Engineer: The target is YcgJ, a putative bacterial methyltransferase, or possibly one domain of it.

Target sequence: MTKSLSQEHFGARARDYVQSKPHAQGKSLERLTALTEPQSGWQVLDVATGAGHVAYAFAPHVARVWATDITDEMLAIVREQAAERKLPNIRAAHAKAESLPFEDATFDLVTSRIAPHHFDSIADFLSETRRVLKPGGIFALVDNVVPEGAVGDYVNAFERFRDPSHLRAWDMAEWRAAISKAGLSVTHEEEIFKRMEFASWAQRHDANMQRFLRAMLIEATPAVREFLQPAADGSTFRLSEGLFIAKAP

The starting design is a 66-residue minibinder: MKKEDDIEIEKYTLKMLEKILKYIEKMLNEEDFDEDDEEDKEFLEEMKKYAEEFIEDFKKKLKKRK

Backbone model:
Amino acid sequence: MTKSLSQEHFGARARDYVQSKPHAQGKSLERLTALTEPQSGWQVLDVATGAGHVAYAFAPHVARVWATDITDEMLAIVREQAAERKLPNIRAAHAKAESLPFEDATFDLVTSRIAPHHFDSIADFLSETRRVLKPGGIFALVDNVVPEGAVGDYVNAFERFRDPSHLRAWDMAEWRAAISKAGLSVTHEEEIFKRMEFASWAQRHDANMQRFLRAMLIEATPAVREFLQPAADGSTFRLSEGLFIAKAP
Amino acid sequence: MKKEDDIEIEKYTLKMLEKILKYIEKMLNEEDFDEDDEEDKEFLEEMKKYAEEFIEDFKKKLKKRK
Repeated sequence: MTKSLSQEHFGARARDYVQSKPHAQGKSLERLTALTEPQSGWQVLDVATGAGHVAYAFAPHVARVWATDITDEMLAIVREQAAERKLPNIRAAHAKAESLPFEDATFDLVTSRIAPHHFDSIADFLSETRRVLKPGGIFALVDNVVPEGAVGDYVNAFERFRDPSHLRAWDMAEWRAAISKAGLSVTHEEEIFKRMEFASWAQRHDANMQRFLRAMLIEATPAVREFLQPAADGSTFRLSEGLFIAKAP
Repeated sequence: MKKEDDIEIEKYTLKMLEKILKYIEKMLNEEDFDEDDEEDKEFLEEMKKYAEEFIEDFKKKLKKRK
């Protein structure tokens, strides 16, 4: 492998992640806004906002949205997009999910979407979420989920070789248990299935790595294939997102 | 999910992880990284670390299936 191919490959990944179509549009974003029923007086926090799509969706309906992330590039995109979209009530700020720079009981709604599987500690994130929520405030979560057991372990390995920042997607029961343990009451949960295009999903990798990833997809055991539902040539496959709505006491 | 299905899944996972690790090690040993390539090298080393962790985990799972 030549130096130029490696540089091109890794550089393209950064832009593709930021501009990902599933992050910009998605059934989970529509479900999140519908299920939370945002109110015009709300203070909202979007943790690990990425390119800011949750913030843009909520800003027209609430008093303020704080959009936080750990990367300066994402925050710059959010500020630029907020200005372009004429959403003056969006504030971008640097924050780690595990140590939020906000006072107790500040927010009516805390969201995080397609981000927690990257966090260093989901338990610390949930503890901080509980801390910054007002009594009766809402936590709304969307993240990739996997089946329990060996199928889930396979899918996690598959996803992590595509994206090394993917630490581990949880199953629905793990999320329910962790949210409850943090003192939040789950009031709604659902799975949302999404169809992925292999070429765009794996484009950051060279041809040899793409062959390994495609083999993991189409040569998987029947149980794994039942979840991933690959097309015969491996051109598309299915993943799942879990959506949870929970309330602070 | 049946116990035999789990074993089959875990064996195939281990097989693919070992192939991927071998490829990553080949790239790390054969590529000539300079200072401009430091991020690429760090990426491959991170992938190697994760492959090794997964391999160890799946070997333990297969031993428990015995």

Where does it sit?

Analyst: Its two helices cover a largely helical site, with hydrophobic target residues Y154, F161, M209, F212 and M216 alongside charged D153, R160, D206 and E219. Every structure and outcome here is computed rather than measured.

Engineer: Each variant is compared with the best design so far, initially the starting one. Evaluate binder replacements E to K at position 10, Y to R at 12 and D to G at 40: better, worse or equivalent?

Analyst: A worse binder, as predicted, with no reliable pose. Binder E10 originally rests on target A150, while Y12 packs on target Y154 and hydrogen-bonds to E219. Losing those contacts may matter, but the three effects can't be separated.

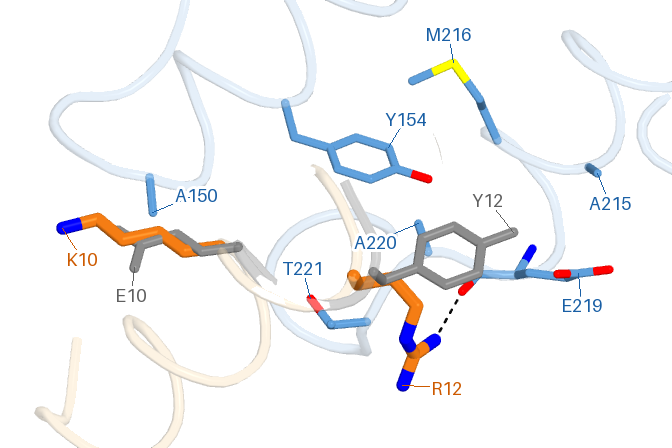
Y12R and E10K near target A150, Y154 and E219, with old side chains gray, new ones orange and target residues blue. Each close-up shows one of several predicted models, with close polar atoms joined by dashes; some don't hold up in repeat predictions, and the text doesn't count them.

Engineer: How's binding affected by Y to V at position 50 with K to Q at 61?

Analyst: It isn't, really, in the prediction. Valine keeps tyrosine's contact with target R160 but loses P164, and glutamine gives up the salt bridge to target D153. Binder Y12 also loses its hydrogen bond. A new salt bridge from binder E53 to target R160 may compensate.

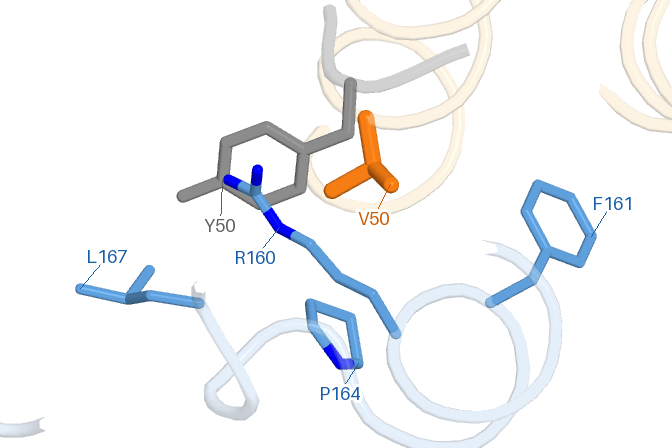
Y50V beside target R160 and P164.

Engineer: Explain what F to N at position 43 does to binding.

Analyst: It leaves predicted binding about unchanged. Phenylalanine lies against target P164 and H205, while asparagine makes no lasting contact, so that packing seems dispensable here.

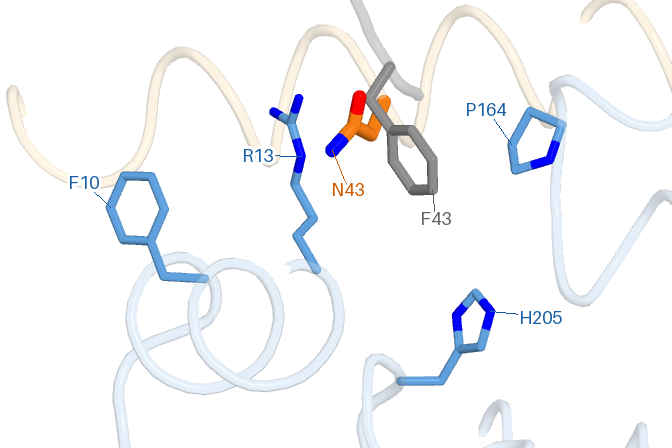
F43N near target P164 and H205.

Engineer: Give me a call on D to Y at position 40: keep, cut or indifferent?

Analyst: Cut; predicted binding worsens and the pose becomes uncertain. Binder D40 has no stable target contact, so the contacts don't explain this. It might support the binder's own second helix.

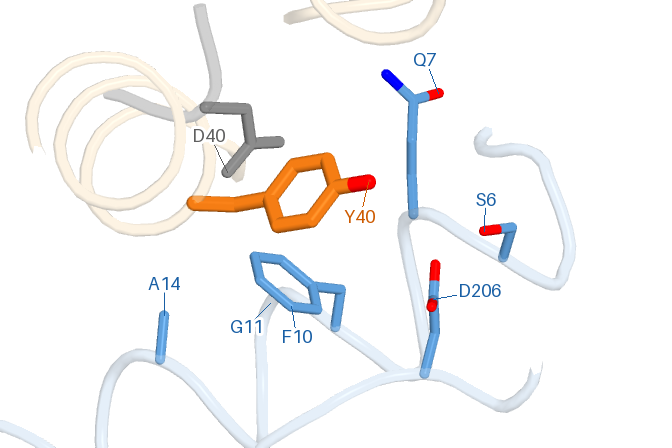
D40Y near target Q7, F10 and D206.

Engineer: Evaluate M to Y at position 16, D to Y at 34 and D to I at 40.

Analyst: A far worse binder by prediction, with no dependable pose. Of the original residues, only binder M16 steadily touches the target, at M216. Since position 40 changes again, tyrosine at 16 can't be singled out.

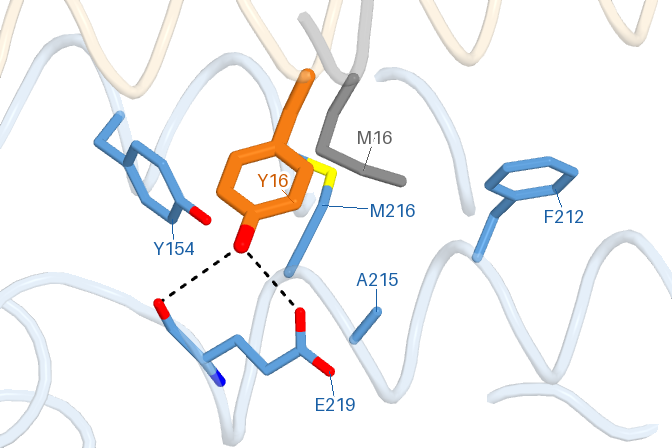
M16Y among target Y154, F212 and M216.

Engineer: How's binding affected by E to M at position 10, E to L at 31 and D to E at 36?

Analyst: Hardly at all, in the model. Position 10 now only grazes target A150, the loop leucine gains contact with target H9, and position 36 stays off the interface.

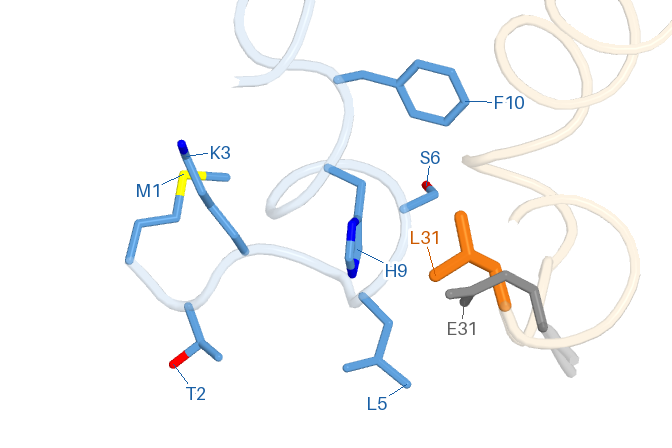
E31L near target H9.

Engineer: Explain what I to A at position 24 with D to E at 40 does.

Analyst: It greatly impairs predicted binding, leaving no trustworthy pose. Binder I24 only brushes target F161, so alanine might instead weaken the binder's core. Every variant replacing D40 has also fared worse, though only tyrosine appears alone.

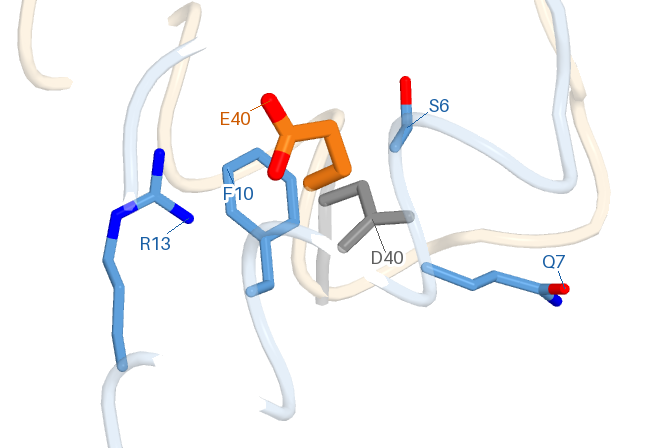
D40E, overlaid on the earlier design's pose, near target Q7, F10 and R13.

Engineer: Your call on I to V at position 9, I to M at 24 and D to F at 34?

Analyst: Cut; modelled binding worsens, and the binder's placement is unclear. Binder I9 nestles among target A150, Y154, T221 and V224. Valine is smaller, but either of the other replacements could be responsible.

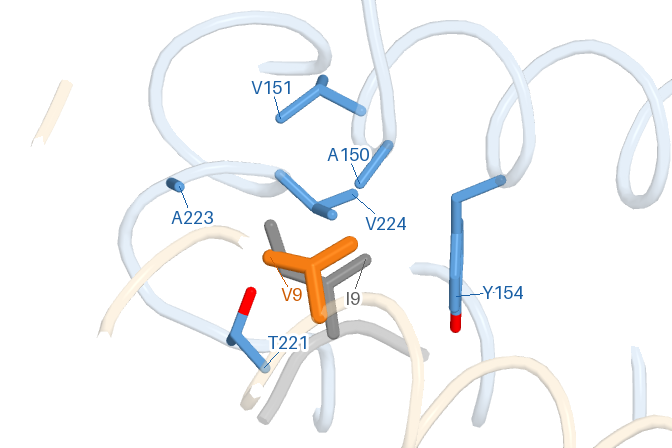
I9V among target A150, Y154, T221 and V224.

Engineer: Evaluate I to V at position 9, T to E at 13 and D to T at 37.

Analyst: A much worse binder, computationally, again without a settled pose. Binder T13 lies against target Y154, where burying a charge could be costly, though nothing isolates that effect.

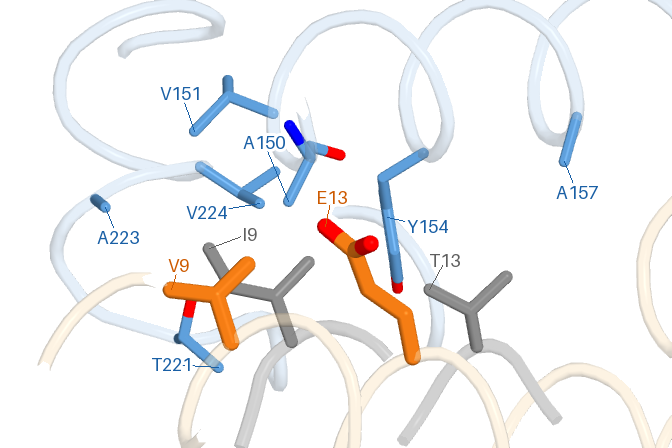
I9V and T13E near target A150, Y154 and V224.

Engineer: How's binding affected by Y to T at position 12, F to M at 43 and L to Y at 44?

Analyst: Positively, in the prediction, making this the best design so far. Threonine loses target E219 but keeps Y154 and adds T221, while binder M16 now reaches E219. Methionine at 43 only skims target P164 and H205. Tyrosine's hydroxyl at 44 bonds to target D206, where leucine had no steady contact. That plausibly helps, but the three share the credit.

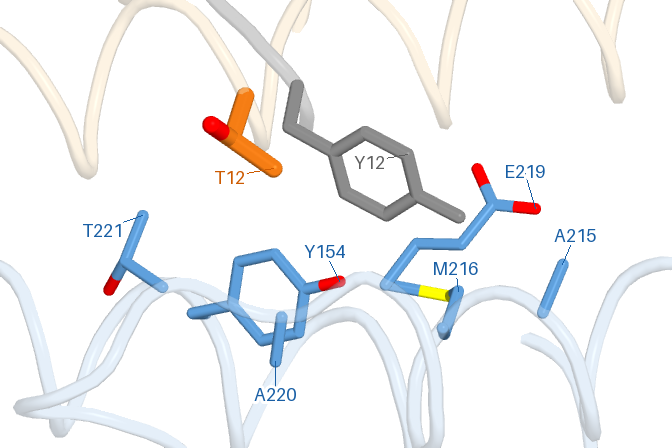
Y12T near target Y154, E219 and T221.

Engineer: From that design, explain what I to M at position 24 with M to Q at 43 does.

Analyst: It impairs predicted binding. Position 24 trades a light touch on target F161 for packing on M209, and glutamine settles against target P164. Those contacts don't explain the decline.

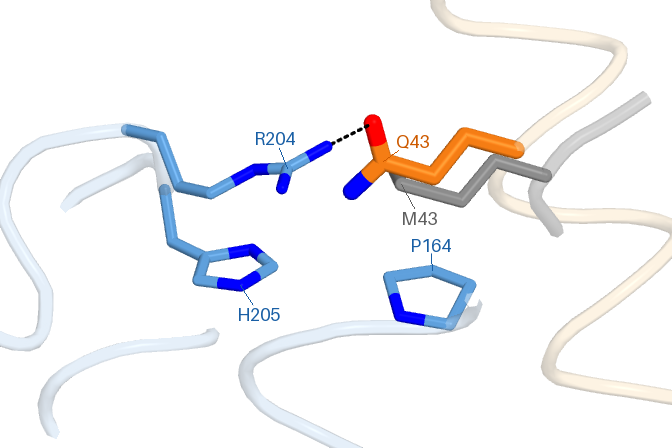
M43Q near target P164 and H205.

Engineer: Give me a call on Y to E at position 50.

Analyst: Cut; expected binding worsens, although glutamate keeps the packing on target R160 and adds a salt bridge. Since valine was tolerated in an earlier pair, this position may prefer some hydrophobic surface to a charge.

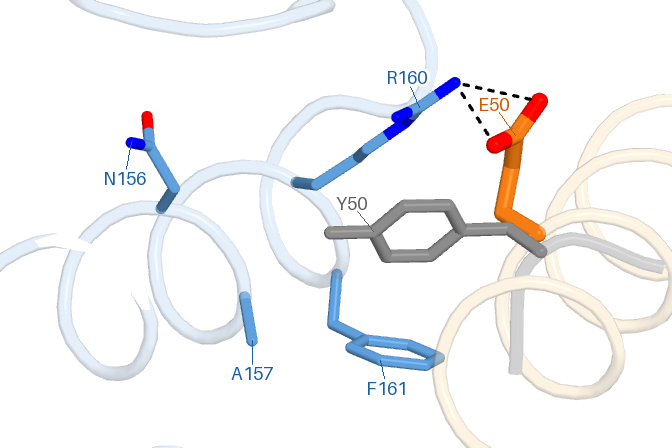
Y50E beside target A157, R160 and F161.

Engineer: Evaluate D to R at position 57.

Analyst: A better binder, as modelled, and now the best design so far. Neither residue holds a target contact, although binder I24 packs more firmly on target F161. Swapping negative for positive near target D153 may improve the electrostatics.

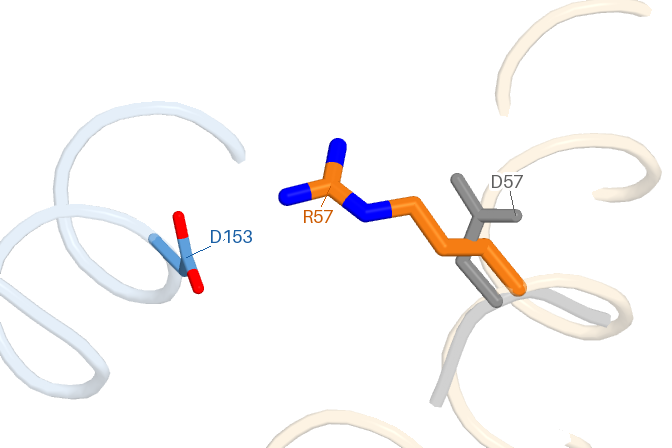
D57R near target D153.

Engineer: Building on that, how's binding affected by M to F at position 16 with E to S at 46?

Analyst: Positively, by prediction, so both carry forward. Phenylalanine meets the same target residues as methionine, Y154, A215, M216 and E219, and its rigid ring may fill that space better. Serine hydrogen-bonds to target R160, whereas glutamate only grazed P164. The pair gains despite lost packing at binder T12, T13 and I24.

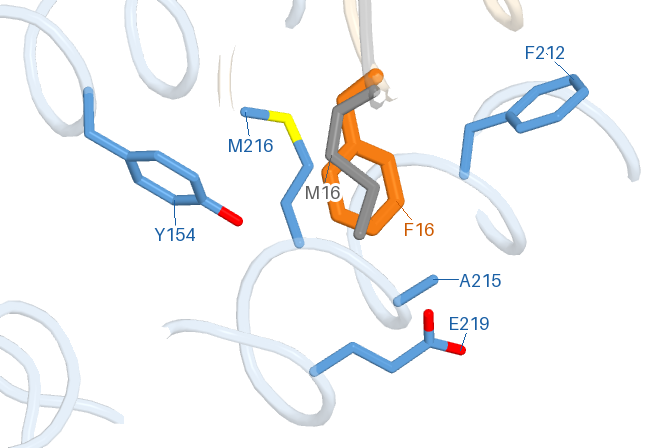
M16F among target Y154, A215, M216 and E219.

Engineer: Explain what M to H at position 47 does.

Analyst: It leaves computed binding about the same, so methionine stays. Histidine keeps target F161 and P164, loses M209 and hydrogen-bonds to R160, apparently an even trade.

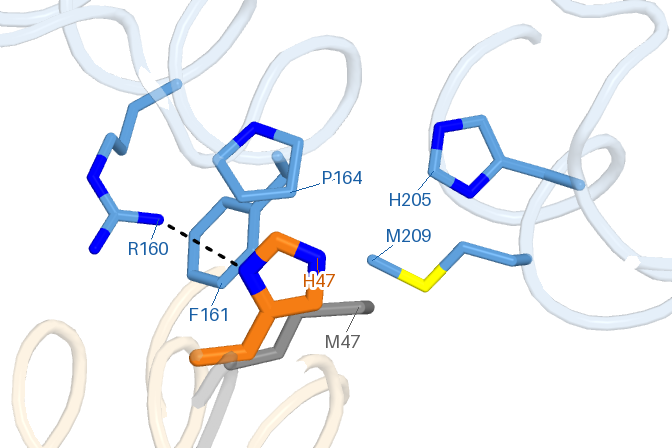
M47H near target R160, F161, P164 and M209.

Engineer: Your call on M to Y at position 1 with I to L at 9?

Analyst: Cut; predicted binding worsens sharply. Position 1 loses its faint contact with target V151 and A223. Leucine keeps isoleucine's partners, but packing shifts along the helix, with binder E8 leaving target T221 and binder K19 leaving F212. Leucine's different branching might shift the helix, though the tyrosine could contribute.

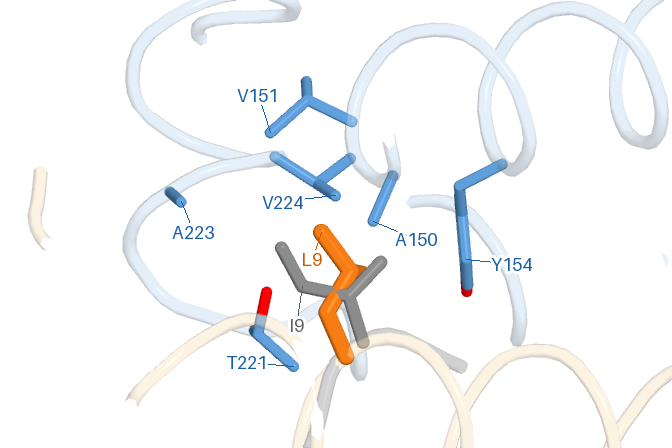
I9L among target A150, V151, Y154 and V224.

Engineer: Evaluate M to I at position 1, F to D at 16 and A to P at 51.

Analyst: A far worse binder in the model, with no credible pose. Aspartate puts a charge where the ring sat against target M216 and acidic E219. Proline may disrupt the second helix where alanine meets target F161. Either could account for it.

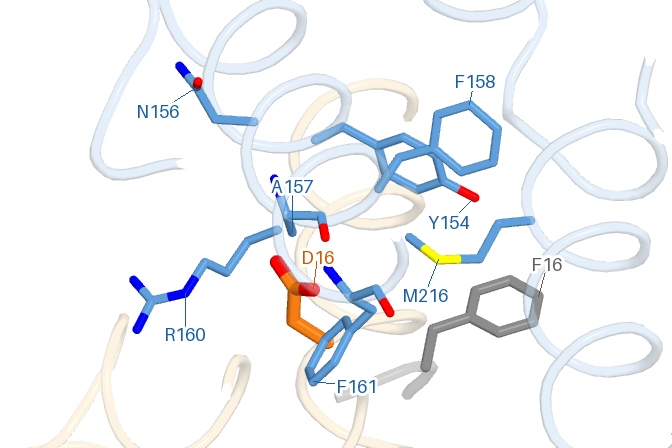
F16D, overlaid on the earlier design's pose, near target Y154, F161 and M216.

Engineer: How's binding affected by I to V at position 9 with M to H at 47?

Analyst: Essentially not at all, by prediction, so neither carries forward. Valine keeps all of isoleucine's partners, histidine behaves as before, and binder T12 regains target T221. Valine looks tolerable here, which suggests the accompanying replacements mattered in its earlier variants.

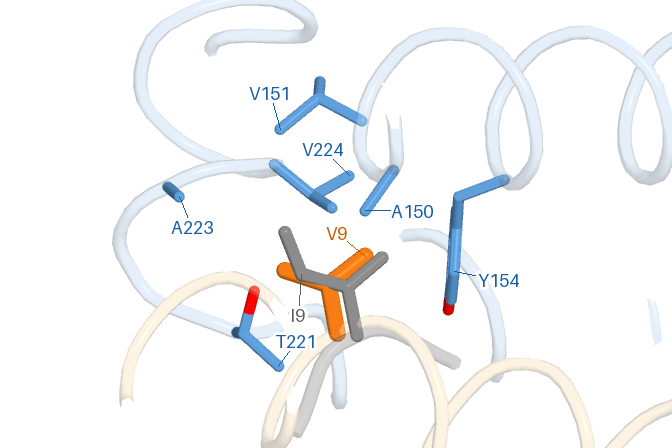
I9V among target V151, Y154, T221 and V224.

Engineer: Which design is best overall?

Analyst: The one with Y to T at position 12, M to F at 16, F to M at 43, L to Y at 44, E to S at 46 and D to R at 57. Its predicted binding is far better than the starting design's, with a confidently modelled interface.

Final sequence: MKKEDDIEIEKTTLKFLEKILKYIEKMLNEEDFDEDDEEDKEMYESMKKYAEEFIERFKKKLKKRK

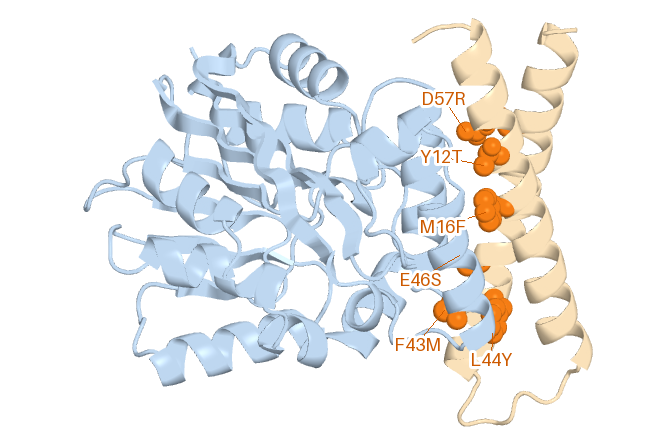
The final complex, with the target pale blue, the binder pale orange and side chains that differ from the start as orange spheres.

Engineer: What does this target want from a binder?

Analyst: The predictions favor a hydrophobic center: isoleucine or valine at binder position 9 against target Y154 and V224, phenylalanine at 16 against M216, and binder L17, I20, M47 and A51 around target F161. At the rim, the best design has hydroxyls, with binder Y23 and Y44 bonding to target D206 and binder S46 to target R160. Near target D153, arginine is favored over aspartate at binder position 57.

The predictions argue against glutamate at binder position 50 and against replacing binder D40. With less certainty, they also disfavor acids at 13 or 16, leucine at 9, replacing I24, and proline within the second helix.